Target, the SCAN box domain of mouse zinc finger protein 394: QNPETSRKQFRQLRYQEVAGPEEALSRLWELCRRWLRPELLSKEQIMELLVLEQFLTILPQELQAYVRDHSPESGEEAAALARTLQRALDRASPQG

Starting design, a 67-residue minibinder: MKASSKMSKEELLEYFEKVFKRVEENGDVEGGFQALLDLLIDFLINGTKEELIEFFDLLDEFIKKRQ

Predicted starting complex, target first:
Amino acid sequence: QNPETSRKQFRQLRYQEVAGPEEALSRLWELCRRWLRPELLSKEQIMELLVLEQFLTILPQELQAYVRDHSPESGEEAAALARTLQRALDRASPQG
Amino acid sequence: MKASSKMSKEELLEYFEKVFKRVEENGDVEGGFQALLDLLIDFLINGTKEELIEFFDLLDEFIKKRQ
Repeated sequence: QNPETSRKQFRQLRYQEVAGPEEALSRLWELCRRWLRPELLSKEQIMELLVLEQFLTILPQELQAYVRDHSPESGEEAAALARTLQRALDRASPQG
Repeated sequence: MKASSKMSKEELLEYFEKVFKRVEENGDVEGGFQALLDLLIDFLINGTKEELIEFFDLLDEFIKKRQ
């Protein structure tokens, strides 16, 4: 299974898909390892992935959906995408 | 006991047991995940690449033994 699929499964794991909370935690870590691939990626690359995921998670939902659809590879790229959408929203329907 | 990247293999396994037992007892999956993530982040900041890989290997083996 490729890393992007594992990342999506890691992010979207739902409790009802597992037998209980202990299994949910186990499944989350299995997916996390498949996503981060510690034997292939450097510590810096892994940290960048974690920062990117955290950045995406804290975005307002509309911005988050847009940015995730573009599959950014870095926090800098994700921030640029979010700024682009925010500017478009401000031009079309600014605060009011 | 505070988890850190300076813990021995035995201390790490004991910590994993503590986290998983707590989750089994109280159902707090998010809390359990956050505890392990904090430890992962400590390895990223303060540990070597080999120590990071060993952390993942130990956790994988711990999880497999429970299955």

The binder's three helices meet a mostly helical site on the target. Target L25, L28 and W29 form a hydrophobic patch, flanked by the target's E22, S26, E30 and R33. The site continues through the target's P38 to S42 loop and into a helix carrying K43, I46, M47 and L50.

Every structure and outcome here comes from computation, with nothing measured in the lab. Mutations always refer to the binder, and each variant is built on the running best and compared with it.

Gain, loss or no change from N26S, F43V, K49N and D57N? Binder K49 hydrogen-bonds to the backbone of target P38 and L41 and rests against target K43, which binder F43 grazes. Binder D57 forms a salt bridge with target R33, while binder N26 has no lasting contact.

Result: a predicted loss. Binder N49 gives up the backbone bonds, probably for lack of reach, and N57 makes only a hydrogen bond to target R33. Binder D60 also loses its salt bridge to that arginine. Any of these changes could contribute.

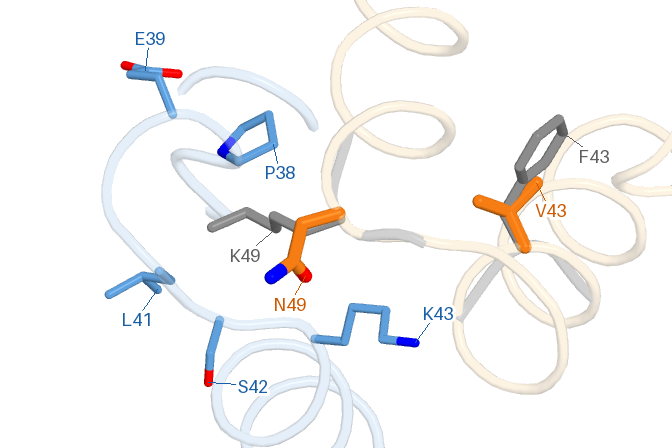
K49N and F43V beside target P38, L41 and K43, with old side chains in gray, new ones in orange and target residues in blue. Only one of the repeated predictions is pictured each time, with dashes for its possible hydrogen bonds; the description keeps to bonds found in a majority of the models.

If we introduce I63L and Q67K, should we expect the binder to improve? Binder I63 lies against target S26 and W29, and binder Q67 hydrogen-bonds to target E30.

Result: no, expect a decline. The leucine keeps target S26 but loses W29, and the lysine only brushes target E30 despite its opposite charge. Binder D60 again loses its salt bridge. Side-chain shape may matter more here than a nominal match in chemistry.

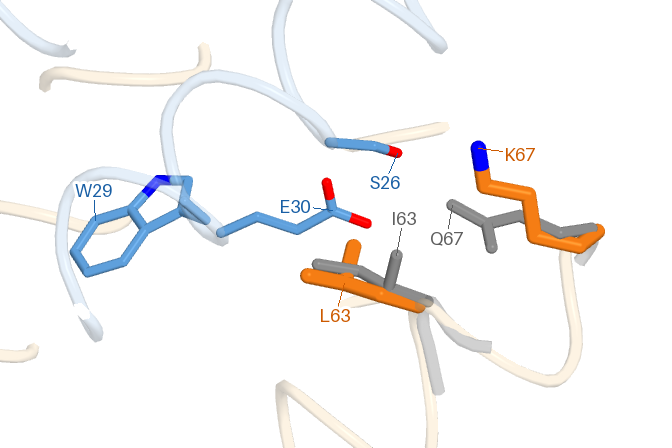
I63L and Q67K with target S26, W29 and E30.

Good or bad for binding: L44I and F56Y? Binder L44, on helix 2, touches target K43, I46 and M47. Binder F56, on helix 3, sits among target W29, R33 and P38.

Result: bad, as predicted. Both new residues keep the same partners, so the contacts do not explain the decline.

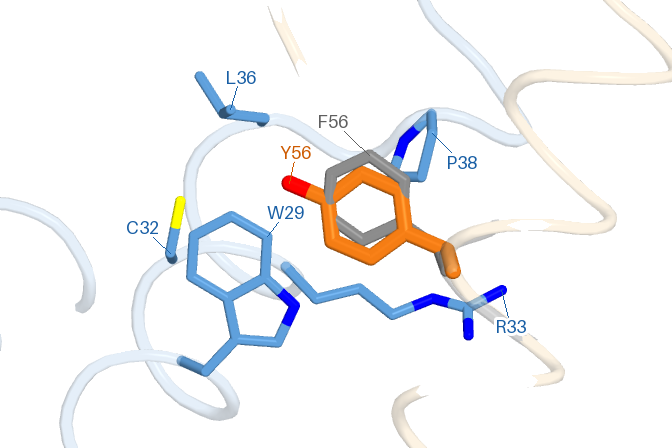
F56Y among target W29, C32, R33, L36 and P38.

What is the call on L37V, L44W, K49E and I63Q: keep, cut or indifferent? Binder L37 grazes target W29 and L50. The other three touch, respectively, the target's K43 helix, the backbone of its loop, and its S26 and W29.

Result: cut; predicted binding worsens sharply. The binder can no longer be placed reliably, so new contacts cannot be read. A bulky tryptophan may crowd the site, and glutamine may weaken hydrophobic packing, but neither effect is isolated.

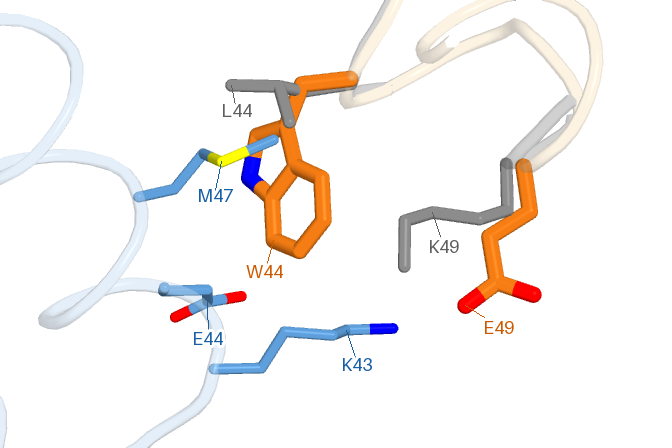
L44W and K49E near target K43, E44 and M47, with the old binder laid onto the new pose.

Gain, loss or no change from E14K, R22E, L37F and L58A? Of these binder residues, only L37 reaches the target, lightly touching its W29 and L50.

Result: a slight predicted gain, and all four mutations enter the running best. Binder F37 now settles against target L50. The larger ring plausibly closes a hydrophobic gap, though the other three mutations, still without contacts, may share the credit.

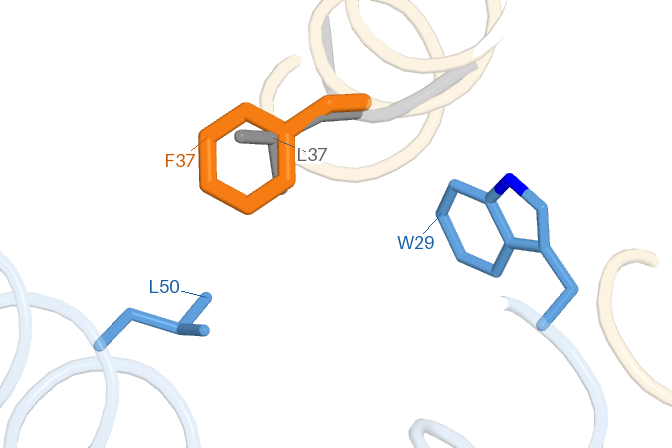
L37F with target W29 and L50.

If we introduce S4N, A35E, F37L and A58L, should we expect improvement? The last two restore starting residues. Binder F37 leans on target L50, while binder S4, A35 and A58 make no stable contact.

Result: no, expect no meaningful change, and the running best stays. The restored leucine again only skims target W29 and L50. Giving up the ring at no clear cost cautions against crediting it alone for the previous gain.

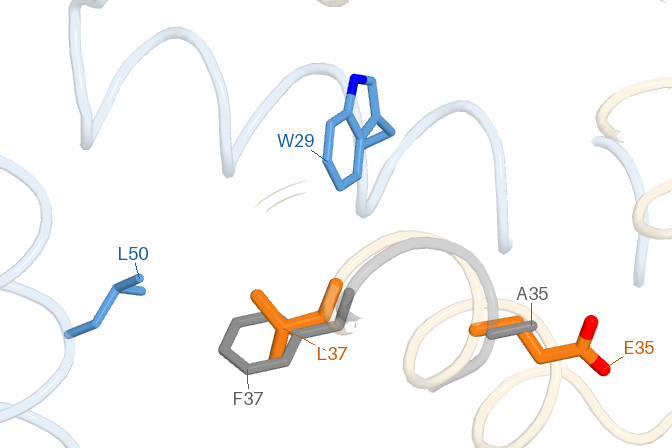
F37L and A35E with target W29 and L50.

Good or bad for binding: V19I, F43Y and D57Q? Binder V19 and F43 lightly touch target L25 and K43, respectively, and binder D57 pairs with target R33.

Result: neither good nor bad in the prediction, so none is kept. Binder I19 and Y43 remain marginal, and Q57 gives up the salt bridge, merely brushing target E39. That bridge seems dispensable, perhaps because binder D60 still pairs with target R33.

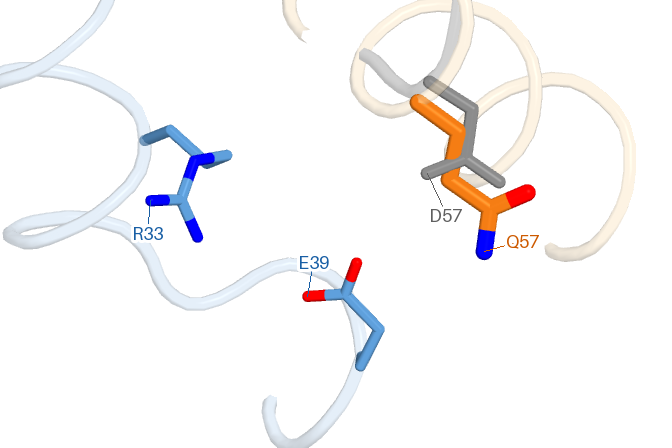
D57Q with target R33 and E39.

Keep, cut or indifferent: what is the call on N26T and K49D? Binder N26 has no stable contact, while binder K49, early in helix 3, hydrogen-bonds to the backbone of target P38 and L41.

Result: keep; predicted binding improves, and both mutations carry forward. Binder D49 rests on target S42 and hydrogen-bonds to the backbone of target K43, while binder L52 gains contact with that lysine. Aspartate is well suited to accepting a backbone hydrogen bond at the start of a helix, which may outweigh repulsion from nearby target E44. Binder T26 makes no contact, but its contribution cannot be excluded.

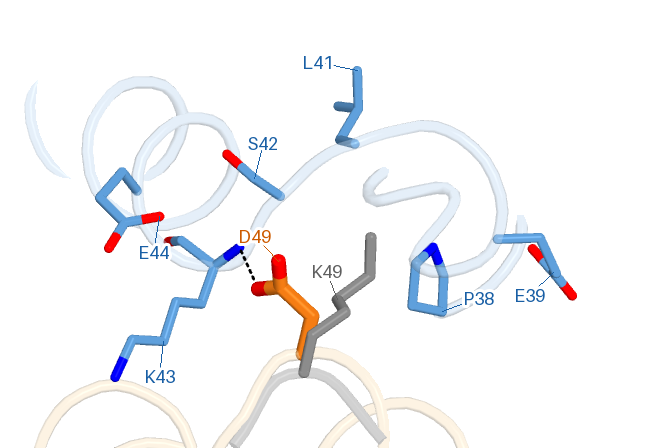
K49D with target P38, L41, S42, K43 and E44.

Gain, loss or no change from L52R and F56D? Binder L52 sits against target K43, and binder F56 against target W29, R33 and P38.

Result: a large predicted loss, with no trustworthy placement of the binder. Two hydrophobic contact residues become charged at once. The likely costs are lost packing and the burial of charges that prefer water.

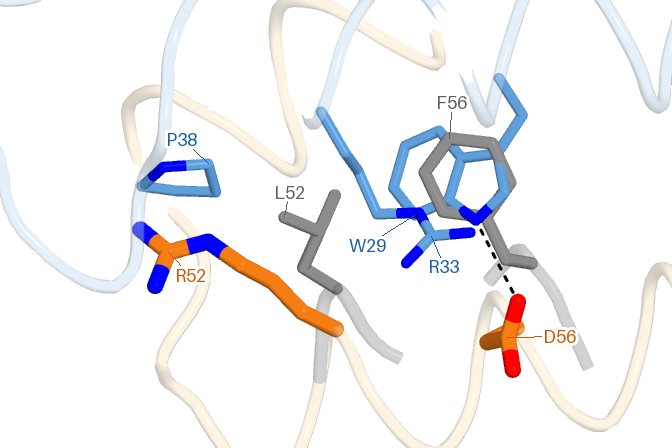
F56D and L52R near target W29, R33 and P38, with the old binder laid onto the new pose.

If we introduce K18E and Q34A, should we expect the binder to improve? Neither binder K18, on helix 1, nor Q34, on helix 2, touches the target consistently.

Result: no, expect no meaningful change, and neither is kept. The new residues also stay out of contact, which probably explains the indifference.

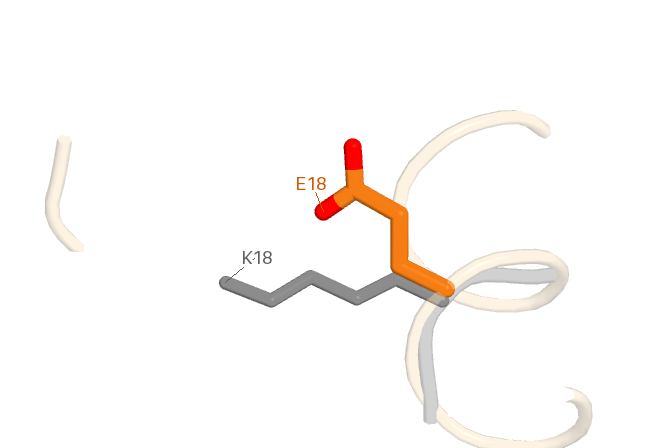
K18E, with no target residue close enough to be drawn.

Good or bad for binding: T26D, A35E and F62V? These positions lie one on each binder helix, and none has a lasting target contact.

Result: good, by prediction, and this becomes the running best. The new residues still make no stable contact, though binder F20 and R66 now press against target E22. The effect may be indirect, through overall charge or helix packing, but the contacts do not settle it.

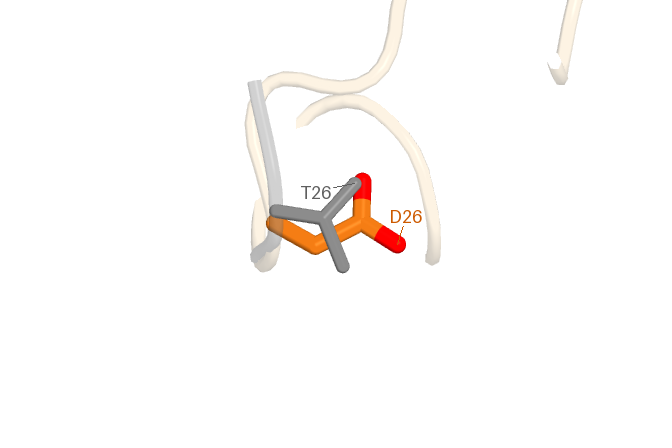
T26D, with no target residue close enough to be drawn.

What is the call on F20S, V29Y and F55W: keep, cut or indifferent? Binder F20 covers target E22, L25 and S26. Binder V29 meets target P21 and A24, and binder F55 meets target W29.

Result: cut; modelled binding is far worse, and the binder's position becomes uncertain. Serine removes a broad packing surface, while the other two mutations add bulk where there may be no room. Any of them could be responsible.

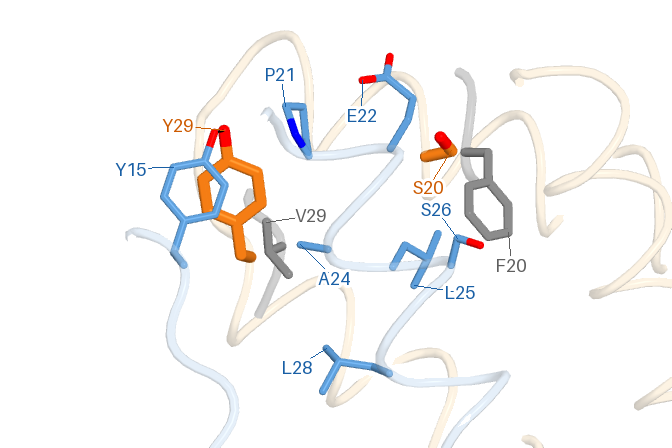
V29Y and F20S near target P21, E22, A24, L25 and S26.

Gain, loss or no change from F20W and F43E? Binder F20 lies across target E22, L25 and S26, and binder F43 just reaches target K43.

Result: essentially no predicted change, so the running best stands. Binder W20 keeps those partners and adds hydrogen bonds to target S26 and the backbone of target E22. Binder E43 drops out of contact, and binder R66 loses its salt bridge to target E22. The gains and losses may cancel.

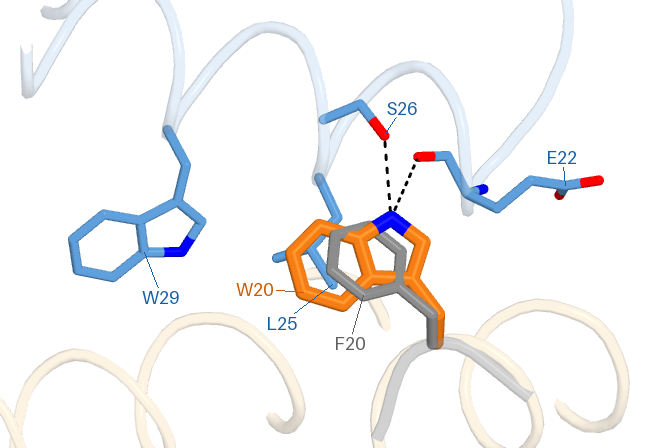
F20W with target E22, L25, S26 and W29.

If we introduce K9E, L36Q, I45E and L59N, should we expect improvement? Binder L36 and L59 both touch target W29, and the former also meets target L25. Binder I45 grazes target K43 and M47, while binder K9 has no stable contact.

Result: no, expect a decline. Binder Q36 and N59 still touch target W29, and the glutamine even hydrogen-bonds to it, but loses target L25. Binder E9 and E45 gain no contacts. Polar amides are probably poor substitutes for leucine around this large ring, although the four mutations cannot be separated.

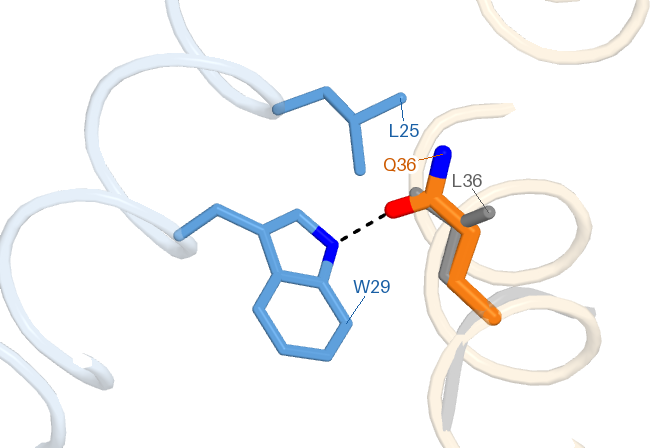
L36Q with target L25 and W29.

The best design overall is the variant that adds T26D, A35E and F62V. Relative to the start it carries E14K, R22E, N26D, A35E, L37F, K49D, L58A and F62V, and it is predicted to bind far better, with a confidently modelled interface.

Final design: MKASSKMSKEELLKYFEKVFKEVEEDGDVEGGFQELFDLLIDFLINGTDEELIEFFDALDEVIKKRQ

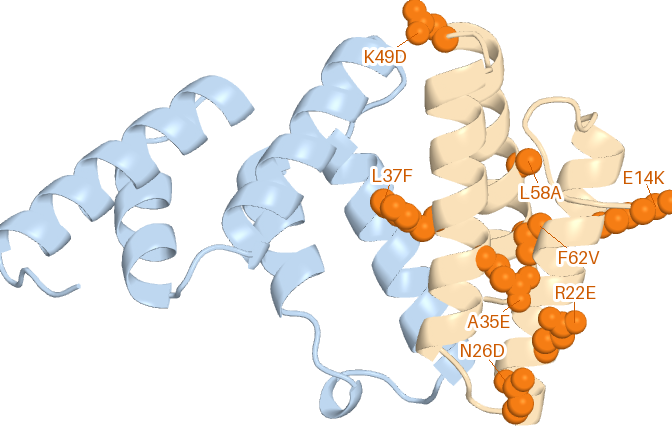
The final complex, with the target in pale blue, the binder in pale orange and the side chains that differ from the start as orange spheres.

For this target, the predictions favor a hydrophobic surround for its W29, supplied by binder F33, L36, F37, L40, F55, F56 and L59. On one side, an aromatic residue at binder position 20 and compact valines at 23 and 29 cover the target's P21 to S26 stretch. On the other, binder L44, L52 and I53 cover the target's P38 loop and K43 helix.

Around the edge, the favored design uses aspartate at binder position 49 to meet the backbone of target K43, and acidic residues to pair with target R33, where binder D57 looks replaceable while D60 holds its bridge. It also keeps binder I63 and Q67 by target S26 and E30. Positions outside the interface are worth varying too, since they can improve predicted binding.

The predictions argue against putting charged or polar residues into the hydrophobic face, shrinking binder position 20, or adding bulk at binder positions 29, 44 and 55. Even conservative swaps at binder positions 44, 56 and 63 accompany declines. Each of these warnings comes from mutations made in groups, so it applies most firmly to the combination tried.